User: The target is a phage protein with this sequence: MIEKTVIKYLSEKLKPVPVLMEYPEKMDSTPYVVMEKTGSGEYNCIKSATIALQSVEESLQKAAELNETVKAAMDELAELRGIGSVSLNSDYNFTDTTTKQYRYQAIYNISYCE

The starting minibinder is: SLFEEAAADFREALRERFAGASPEDRRKGLLTKDRFLDVATRLRERLGIEDPEEEVSYFYSKQHRRVRYSKADLFLEVAEMMLRAQ

In silico complex, binder last:
């Protein structure tokens, strides 16, 4: 399961920043990263996934800095056995201005075989 | 078996291509897509399976503009699965 692989990898790389699959109930528990698989596919025996990584912090600058740390860690994910490639699709300011939740989103395309 | 012989030849040919790569590519464990694809095409021709160009693209690193040498084993696993699916 690609989600389990990515979470395990990132949690170790980003300590002590937690990596979650759901937003926490207490919105003031920054910093944290939320991960979501937003799409998946398969071509022959190669699987693909689209993964969204949301870096949530107490300010926009801190969210951008955490996003850079997340991207650096993701650059090395491709070295894991079973991962074919890891490509940044896009990243951008993803702040929720209604709740003033400062966050950056990075969208990754991952190919892998299980 | 034919697959085991083809895999051994693939690894040897890829090693030769890697040894001839630039010093920077060797240090980073990288190959150009064309070098990887040349060896992959020979494997697929020997096995009687489809042209690997699209499959090789799934191993391509846009960041490095290269394919990682370490993905040779995964590529062979995919090739073996494709052969069994025929």

Advisor: All structures and binding changes discussed here are computed predictions, not experimental observations.

User: The first trial is M82Q. The binder's M82 only grazes target N44 and C45. Would the binder bind better or worse after this mutation?

Advisor: Better, by prediction. Q82 rests against both residues and hydrogen-bonds to the backbone of target N44. Its amide probably suits this exposed backbone by supplying a donor that methionine lacks. The M82Q design becomes the template, the best design so far, on which further mutations are made.

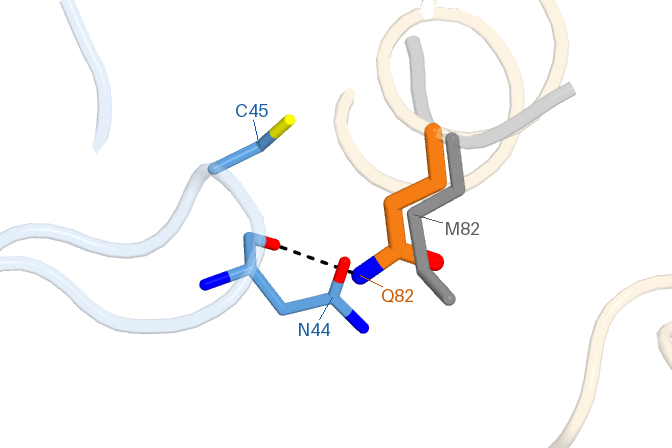
Binder M82Q beside target N44 and C45, with the old side chain gray, the new one orange and target residues blue. These views use one predicted model apiece and draw its polar contacts as dashes; the text goes by what most predictions agree on, which may be fewer bonds.

User: Binder Y58 contacts target Y43, I46, S85 and S111, while binder K71 hydrogen-bonds to the target backbone at A78, L80 and I83. Is Y58F with K71Y enhancing, neutral or detrimental for affinity?

Advisor: Strongly detrimental, as modelled. The binder cannot be placed reliably, so there are no new contacts to interpret. Losing a lysine amine well suited to backbone carbonyls is a plausible cause, but the two mutations cannot be separated. Neither is kept.

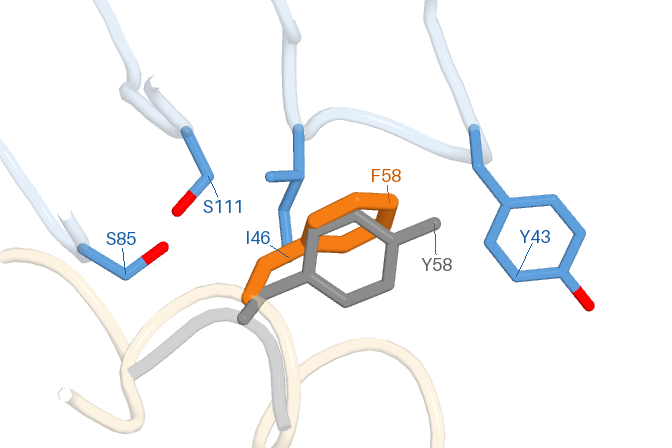
Binder Y58F with target Y43, I46, S85 and S111.

User: Binder A72 has no lasting contact with the target. Should I expect A72G to boost binding?

Advisor: No, expect essentially no change. G72 makes no lasting contact either, and its helix seems to tolerate the more flexible glycine. The template keeps alanine.

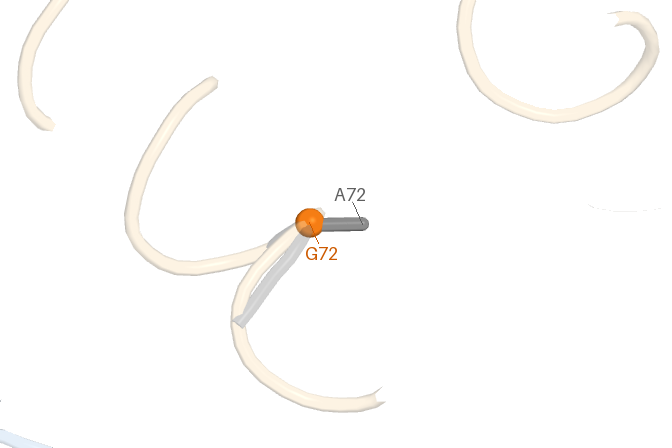
Binder A72G, with no target residue near enough to draw.

User: Binder S57 has no stable target contact, and Q82 bonds to the backbone of target N44. Is S57A with Q82H an improvement over the template?

Advisor: No, it's a predicted step backward. A57 stays unengaged, while H82 keeps the backbone bond and adds another to N44. However, binder V78 and M81 lose contact with target C113, and binder Y58 loses its backbone-to-backbone bond with target S85. The rigid ring may shift the binder, though S57A could contribute. Both are dropped.

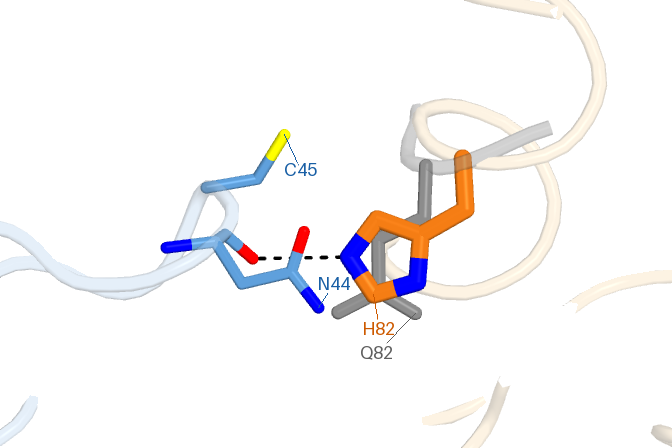
Binder Q82H with target N44 and C45.

User: Binder E77 forms a salt bridge with target R81. With E77D, would the binder hold the target more firmly?

Advisor: No, about as firmly as before, by prediction. The shorter aspartate loses the bridge, while binder P52 gains contact with target Y43. The bridge may be worth little, or the new contact may offset its loss. The template retains E77.

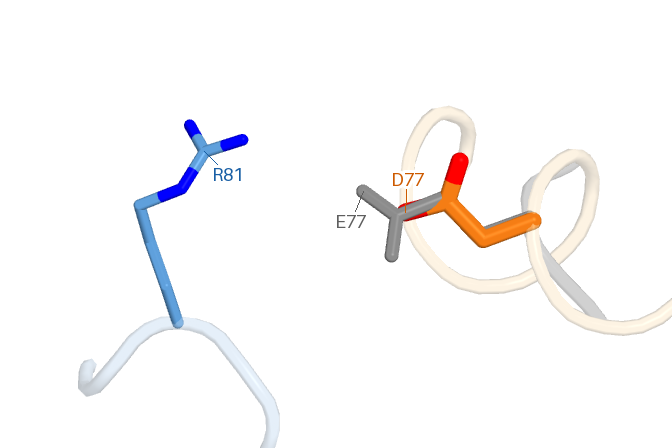
Binder E77D with target R81.

User: Next is Y58H with R65K. Binder Y58 lies against target Y43, I46 and S111 and bonds to the S85 backbone, while binder R65 has no regular partner. I'm worried this might wreck binding. Should I be?

Advisor: No, it is predicted to enhance it. H58 gives up Y43 but keeps I46, S111 and the backbone pairing with S85, and it hydrogen-bonds to S111. A smaller, polar ring may suit a site shared by isoleucine and serine. K65 makes no lasting contact, but its contribution is not isolated. Both mutations join the template.

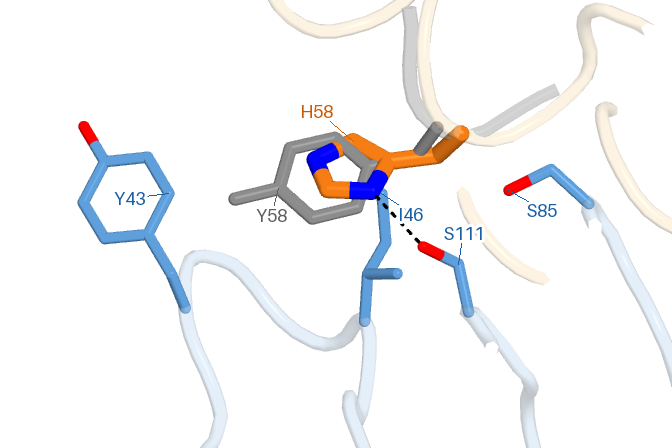
Binder Y58H with target Y43, I46, S85 and S111.

User: Binder H58 now engages target I46, S85 and S111, and binder V78 sits against target I46 and C113. Would binding be better or worse after H58T with V78M?

Advisor: Far worse, the prediction suggests, and no dependable bound arrangement emerges. Threonine may be too short to replace the ring, or methionine too long for the valine's space. The template stands.

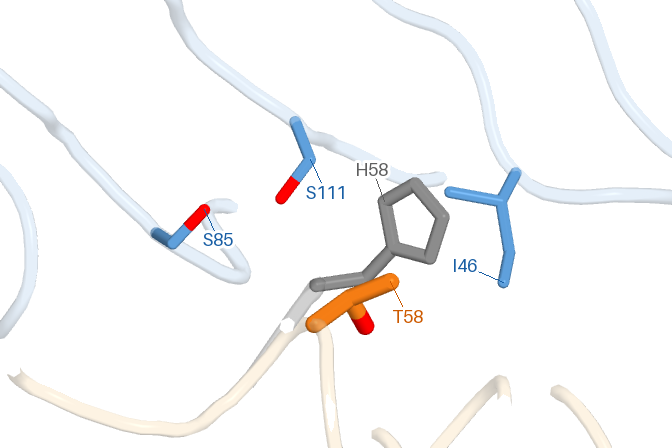
Binder H58T with target I46, S85 and S111.

User: Binder L74 lies against target G82. How would you classify L74I for affinity: enhancing, neutral or detrimental?

Advisor: Detrimental, as computed. I74 still meets G82 and also reaches target C113, so the contacts don't explain the decline. Branching close to the backbone may fit this helical position less well. L74 stays.

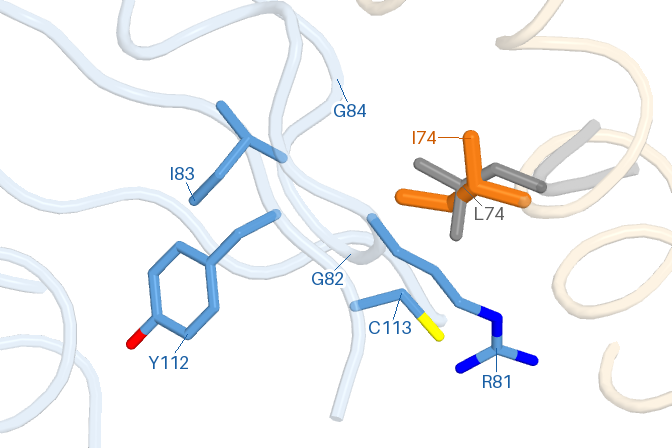
Binder L74I with target R81, G82, I83, G84, Y112 and C113.

User: In the template, binder E55 only brushes target N44 and I46. Should I expect E55S to boost binding?

Advisor: Yes, a boost is predicted. S55 itself just skims target Y43 and I46, but binder E54 gains contact with target Y43, and binder F59 with target G84. Removing a carboxylate from beside the hydrophobic I46 may let the helix settle. E55S enters the template.

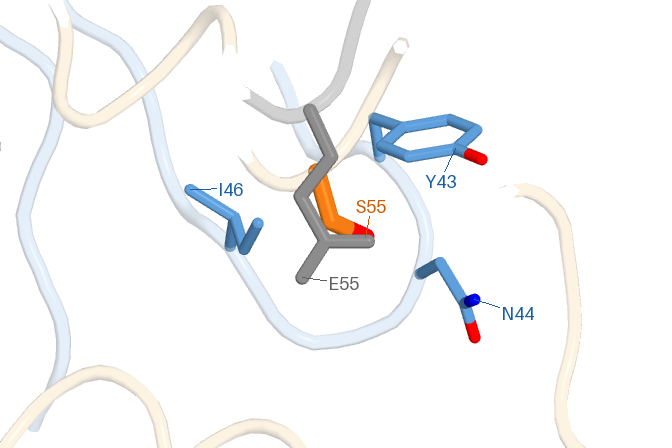
Binder E55S with target Y43, N44 and I46.

User: Binder F59 covers target G84, and binder V78 meets target I46 and C113. Does F59S with V78M improve on the template?

Advisor: No, it's a large step backward in the prediction, leaving the binder's placement uncertain. Serine presumably cannot cover the flat glycine surface as a phenyl ring does. V78M has now appeared in two poor variants, which makes it suspect, but neither tests it alone. Both mutations are discarded.

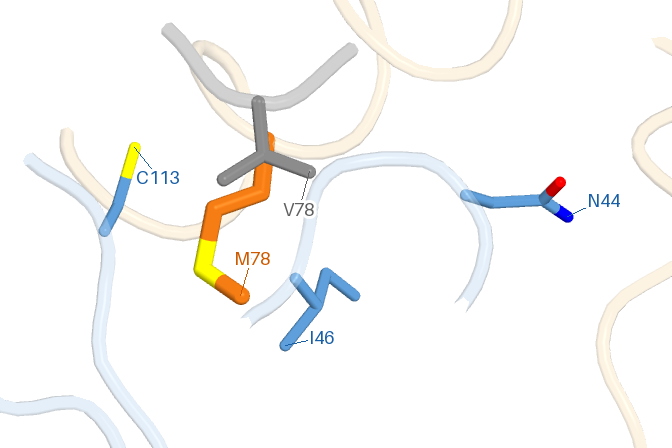
Binder V78M with target N44, I46 and C113.

User: Binder S55 skims target Y43 and I46, and binder V78 still meets I46 and C113. Would S55I with V78A give a firmer hold?

Advisor: No, a much looser one is predicted. Both new side chains touch target I46, and binder R68 gains contact with target A78, but the binder's new alanine falls short of target C113. That gap may be costly, though the branched I55 could also matter. The template is unchanged.

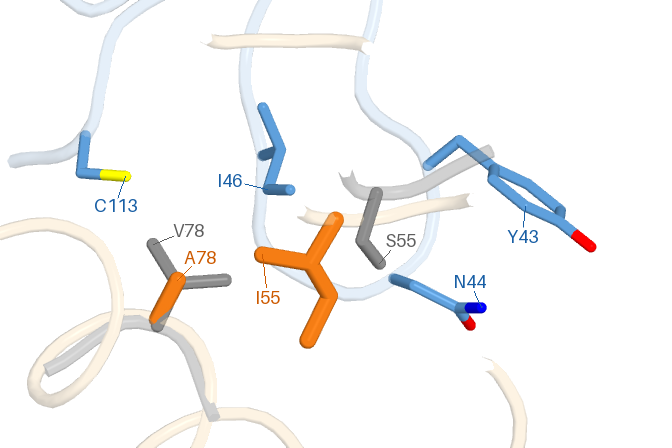
Binder V78A and S55I with target Y43, N44, I46 and C113.

User: Binder E54 leans on target Y43. Should I worry that E54Q might wreck binding?

Advisor: Yes, in that binding is predicted to worsen. Q54 still meets Y43, and binder R68 gains target A78, but binder H58 loses both its packing and its hydrogen bond with target S111. Since the two side chains are similar in size, the charge may help position the helix, although no salt bridge accounts for this. E54 stays.

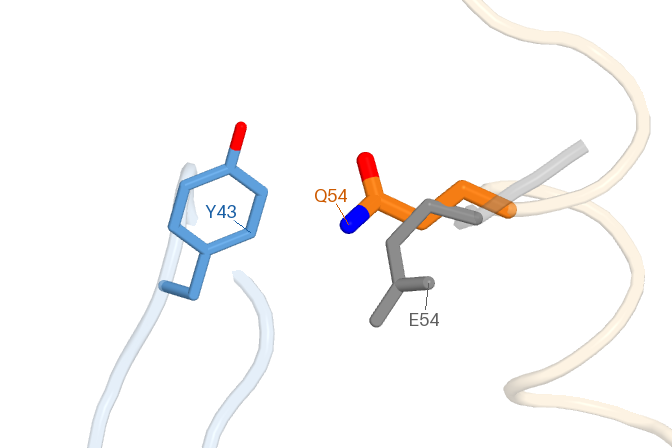
Binder E54Q with target Y43.

User: Binder E54 touches target Y43, and binder Q82 touches target N44 and C45, bonding to the N44 backbone. Is binding better or worse after E54H with Q82L?

Advisor: Much worse, by prediction. Both replacements keep their packing partners, but leucine cannot make the backbone bond. New contacts from binder D51 to target N44 and from binder R68 to target A78 and E79 do not compensate. The lost amide and the lost charge could each contribute, as earlier trials suggest. Neither mutation is kept.

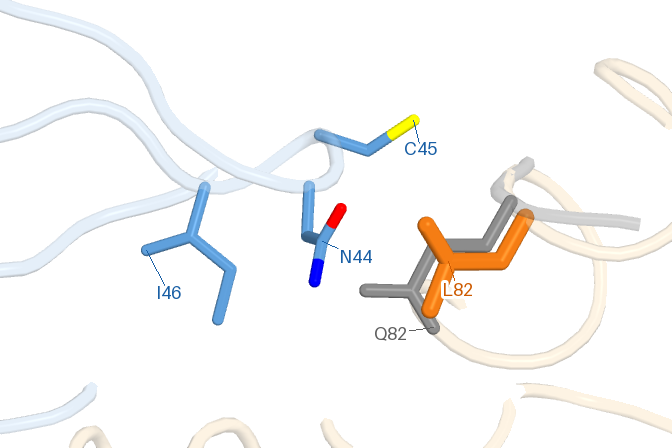
Binder Q82L with target N44, C45 and I46.

User: Y60, in a binder loop, has only glancing contact with target S85. Is Y60F enhancing, neutral or detrimental?

Advisor: Severely detrimental to predicted affinity. F60 is just as marginal a contact, but binder H58 loses target S111 and binder Q63 leaves target D75. Binder Q63 and H64 now bond to the target backbone at L88 and V86 respectively, and binder R68 forms a salt bridge with target E79. The tyrosine hydroxyl may therefore help hold the loop in a favorable shape. The template keeps Y60.

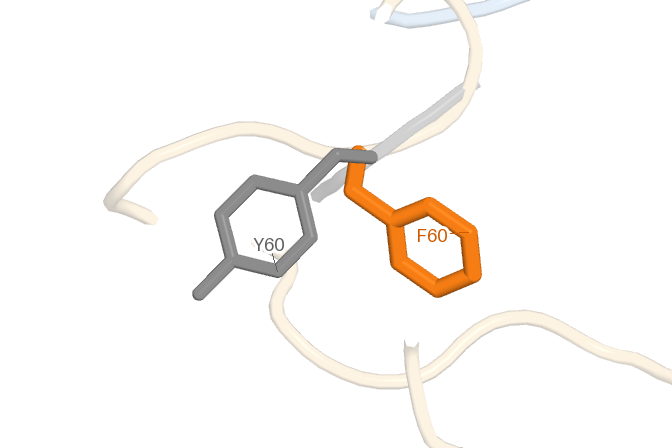
Binder Y60F, with no target residue within drawing distance.

User: Binder Y60 grazes target S85, and binder L74 rests on target G82. Should I expect a boost from Y60Q with L74V?

Advisor: No, expect a steep decline. Q60 still grazes S85, and V74 touches target G82 and C113. Binder H58 gains target Y43 and binder K71 packs against target I83, but H58 again loses S111, and Q63 loses D75. This echoes both Y60F and the branched L74I, so either mutation may contribute. Both are dropped.

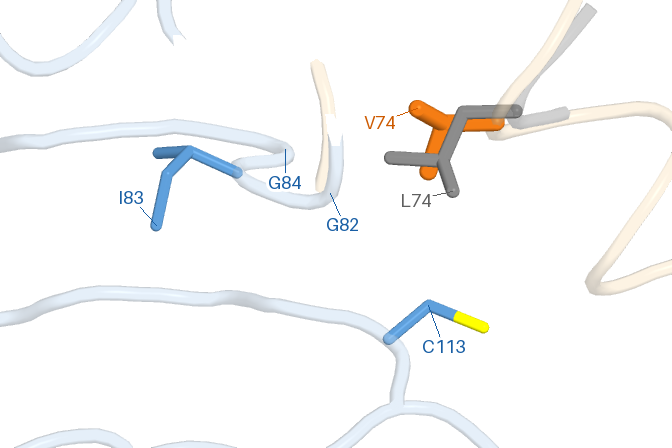
Binder L74V with target G82, I83, G84 and C113.

User: Binder H58 engages target I46, S85 and S111, and binder K62 lies along target S87. Is H58S with K62I an improvement over the template?

Advisor: No, it's a major predicted setback. S58 keeps I46 and a backbone hydrogen bond with S85 but loses S111, while I62 hardly reaches S87. Both replacements may simply be too short, though their effects are not separated. The template stands.

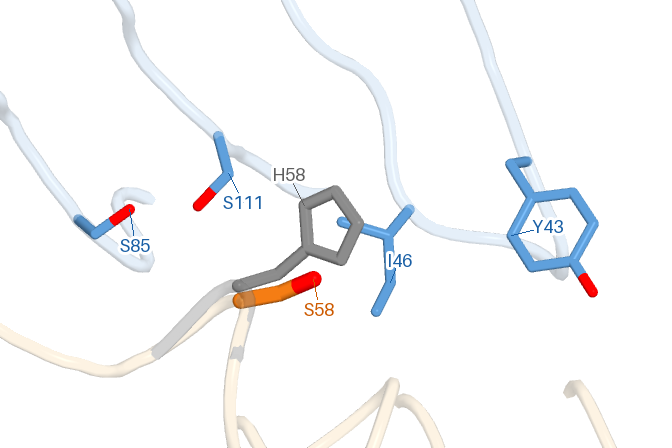
Binder H58S with target Y43, I46, S85 and S111.

User: Binder S55 lightly brushes target Y43 and I46. With S55L, would the binder hold on more firmly?

Advisor: No, about as firmly as before, as modelled. L55 only grazes I46, while binder R68 gains a salt bridge with target E76 and contact with target A78. Since leucine matches serine, the earlier gain here probably owes more to removing glutamate than to small size. S55 stays.

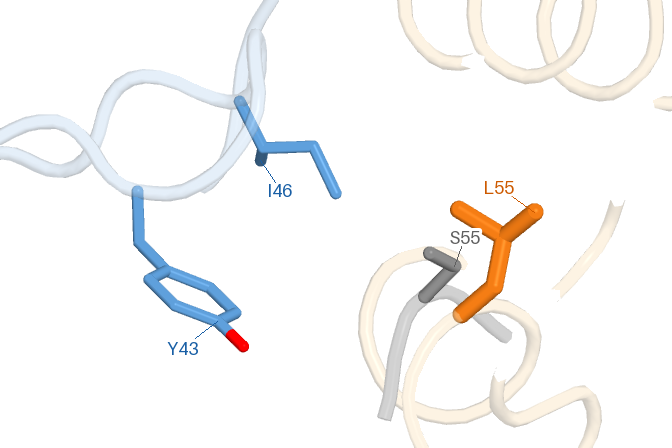
Binder S55L with target Y43 and I46.

User: Which design is best overall?

Advisor: The template carrying E55S, Y58H, R65K and M82Q. It is predicted to bind far better than the starting design, with a confidently modelled interface. Its sequence is: SLFEEAAADFREALRERFAGASPEDRRKGLLTKDRFLDVATRLRERLGIEDPEESVSHFYSKQHKRVRYSKADLFLEVAEMQLRAQ

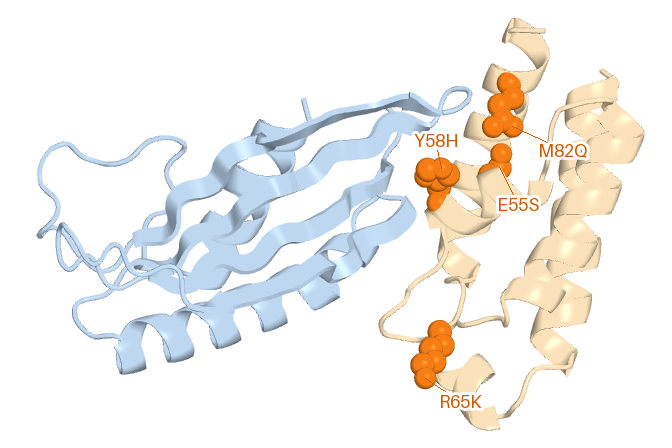
The final complex, with the target pale blue, the binder pale orange and side chains that differ from the start as orange spheres.

User: What does this target want from a binder?

Advisor: The predictions favor two helices that combine closely fitted nonpolar side chains with hydrogen bonds to the target backbone. Binder F59 and L74 cover target G84 and G82, while binder V78 and M81 cover the target patch of C45, I46 and C113. Among the binder's polar positions, they favor histidine at 58 for target S111, lysine at 71 for the target backbone at A78, L80 and I83, and glutamine at 82 for the backbone of target N44. Around these, they favor glutamate at 54, uncharged serine or leucine at 55, and tyrosine at 60, with binder K62 and Q63 reaching target S87 and D75.

The predictions argue against removing the binder's Y60 hydroxyl, neutralizing E54 or putting a beta-branched residue at 74. Short side chains at 58 or 59, resizing V78 and replacing K71 or Q82 also look unfavorable, though that evidence comes from paired mutations. Extra contacts alone do not ensure stronger predicted binding, especially when binder H58 loses its hold on target S111.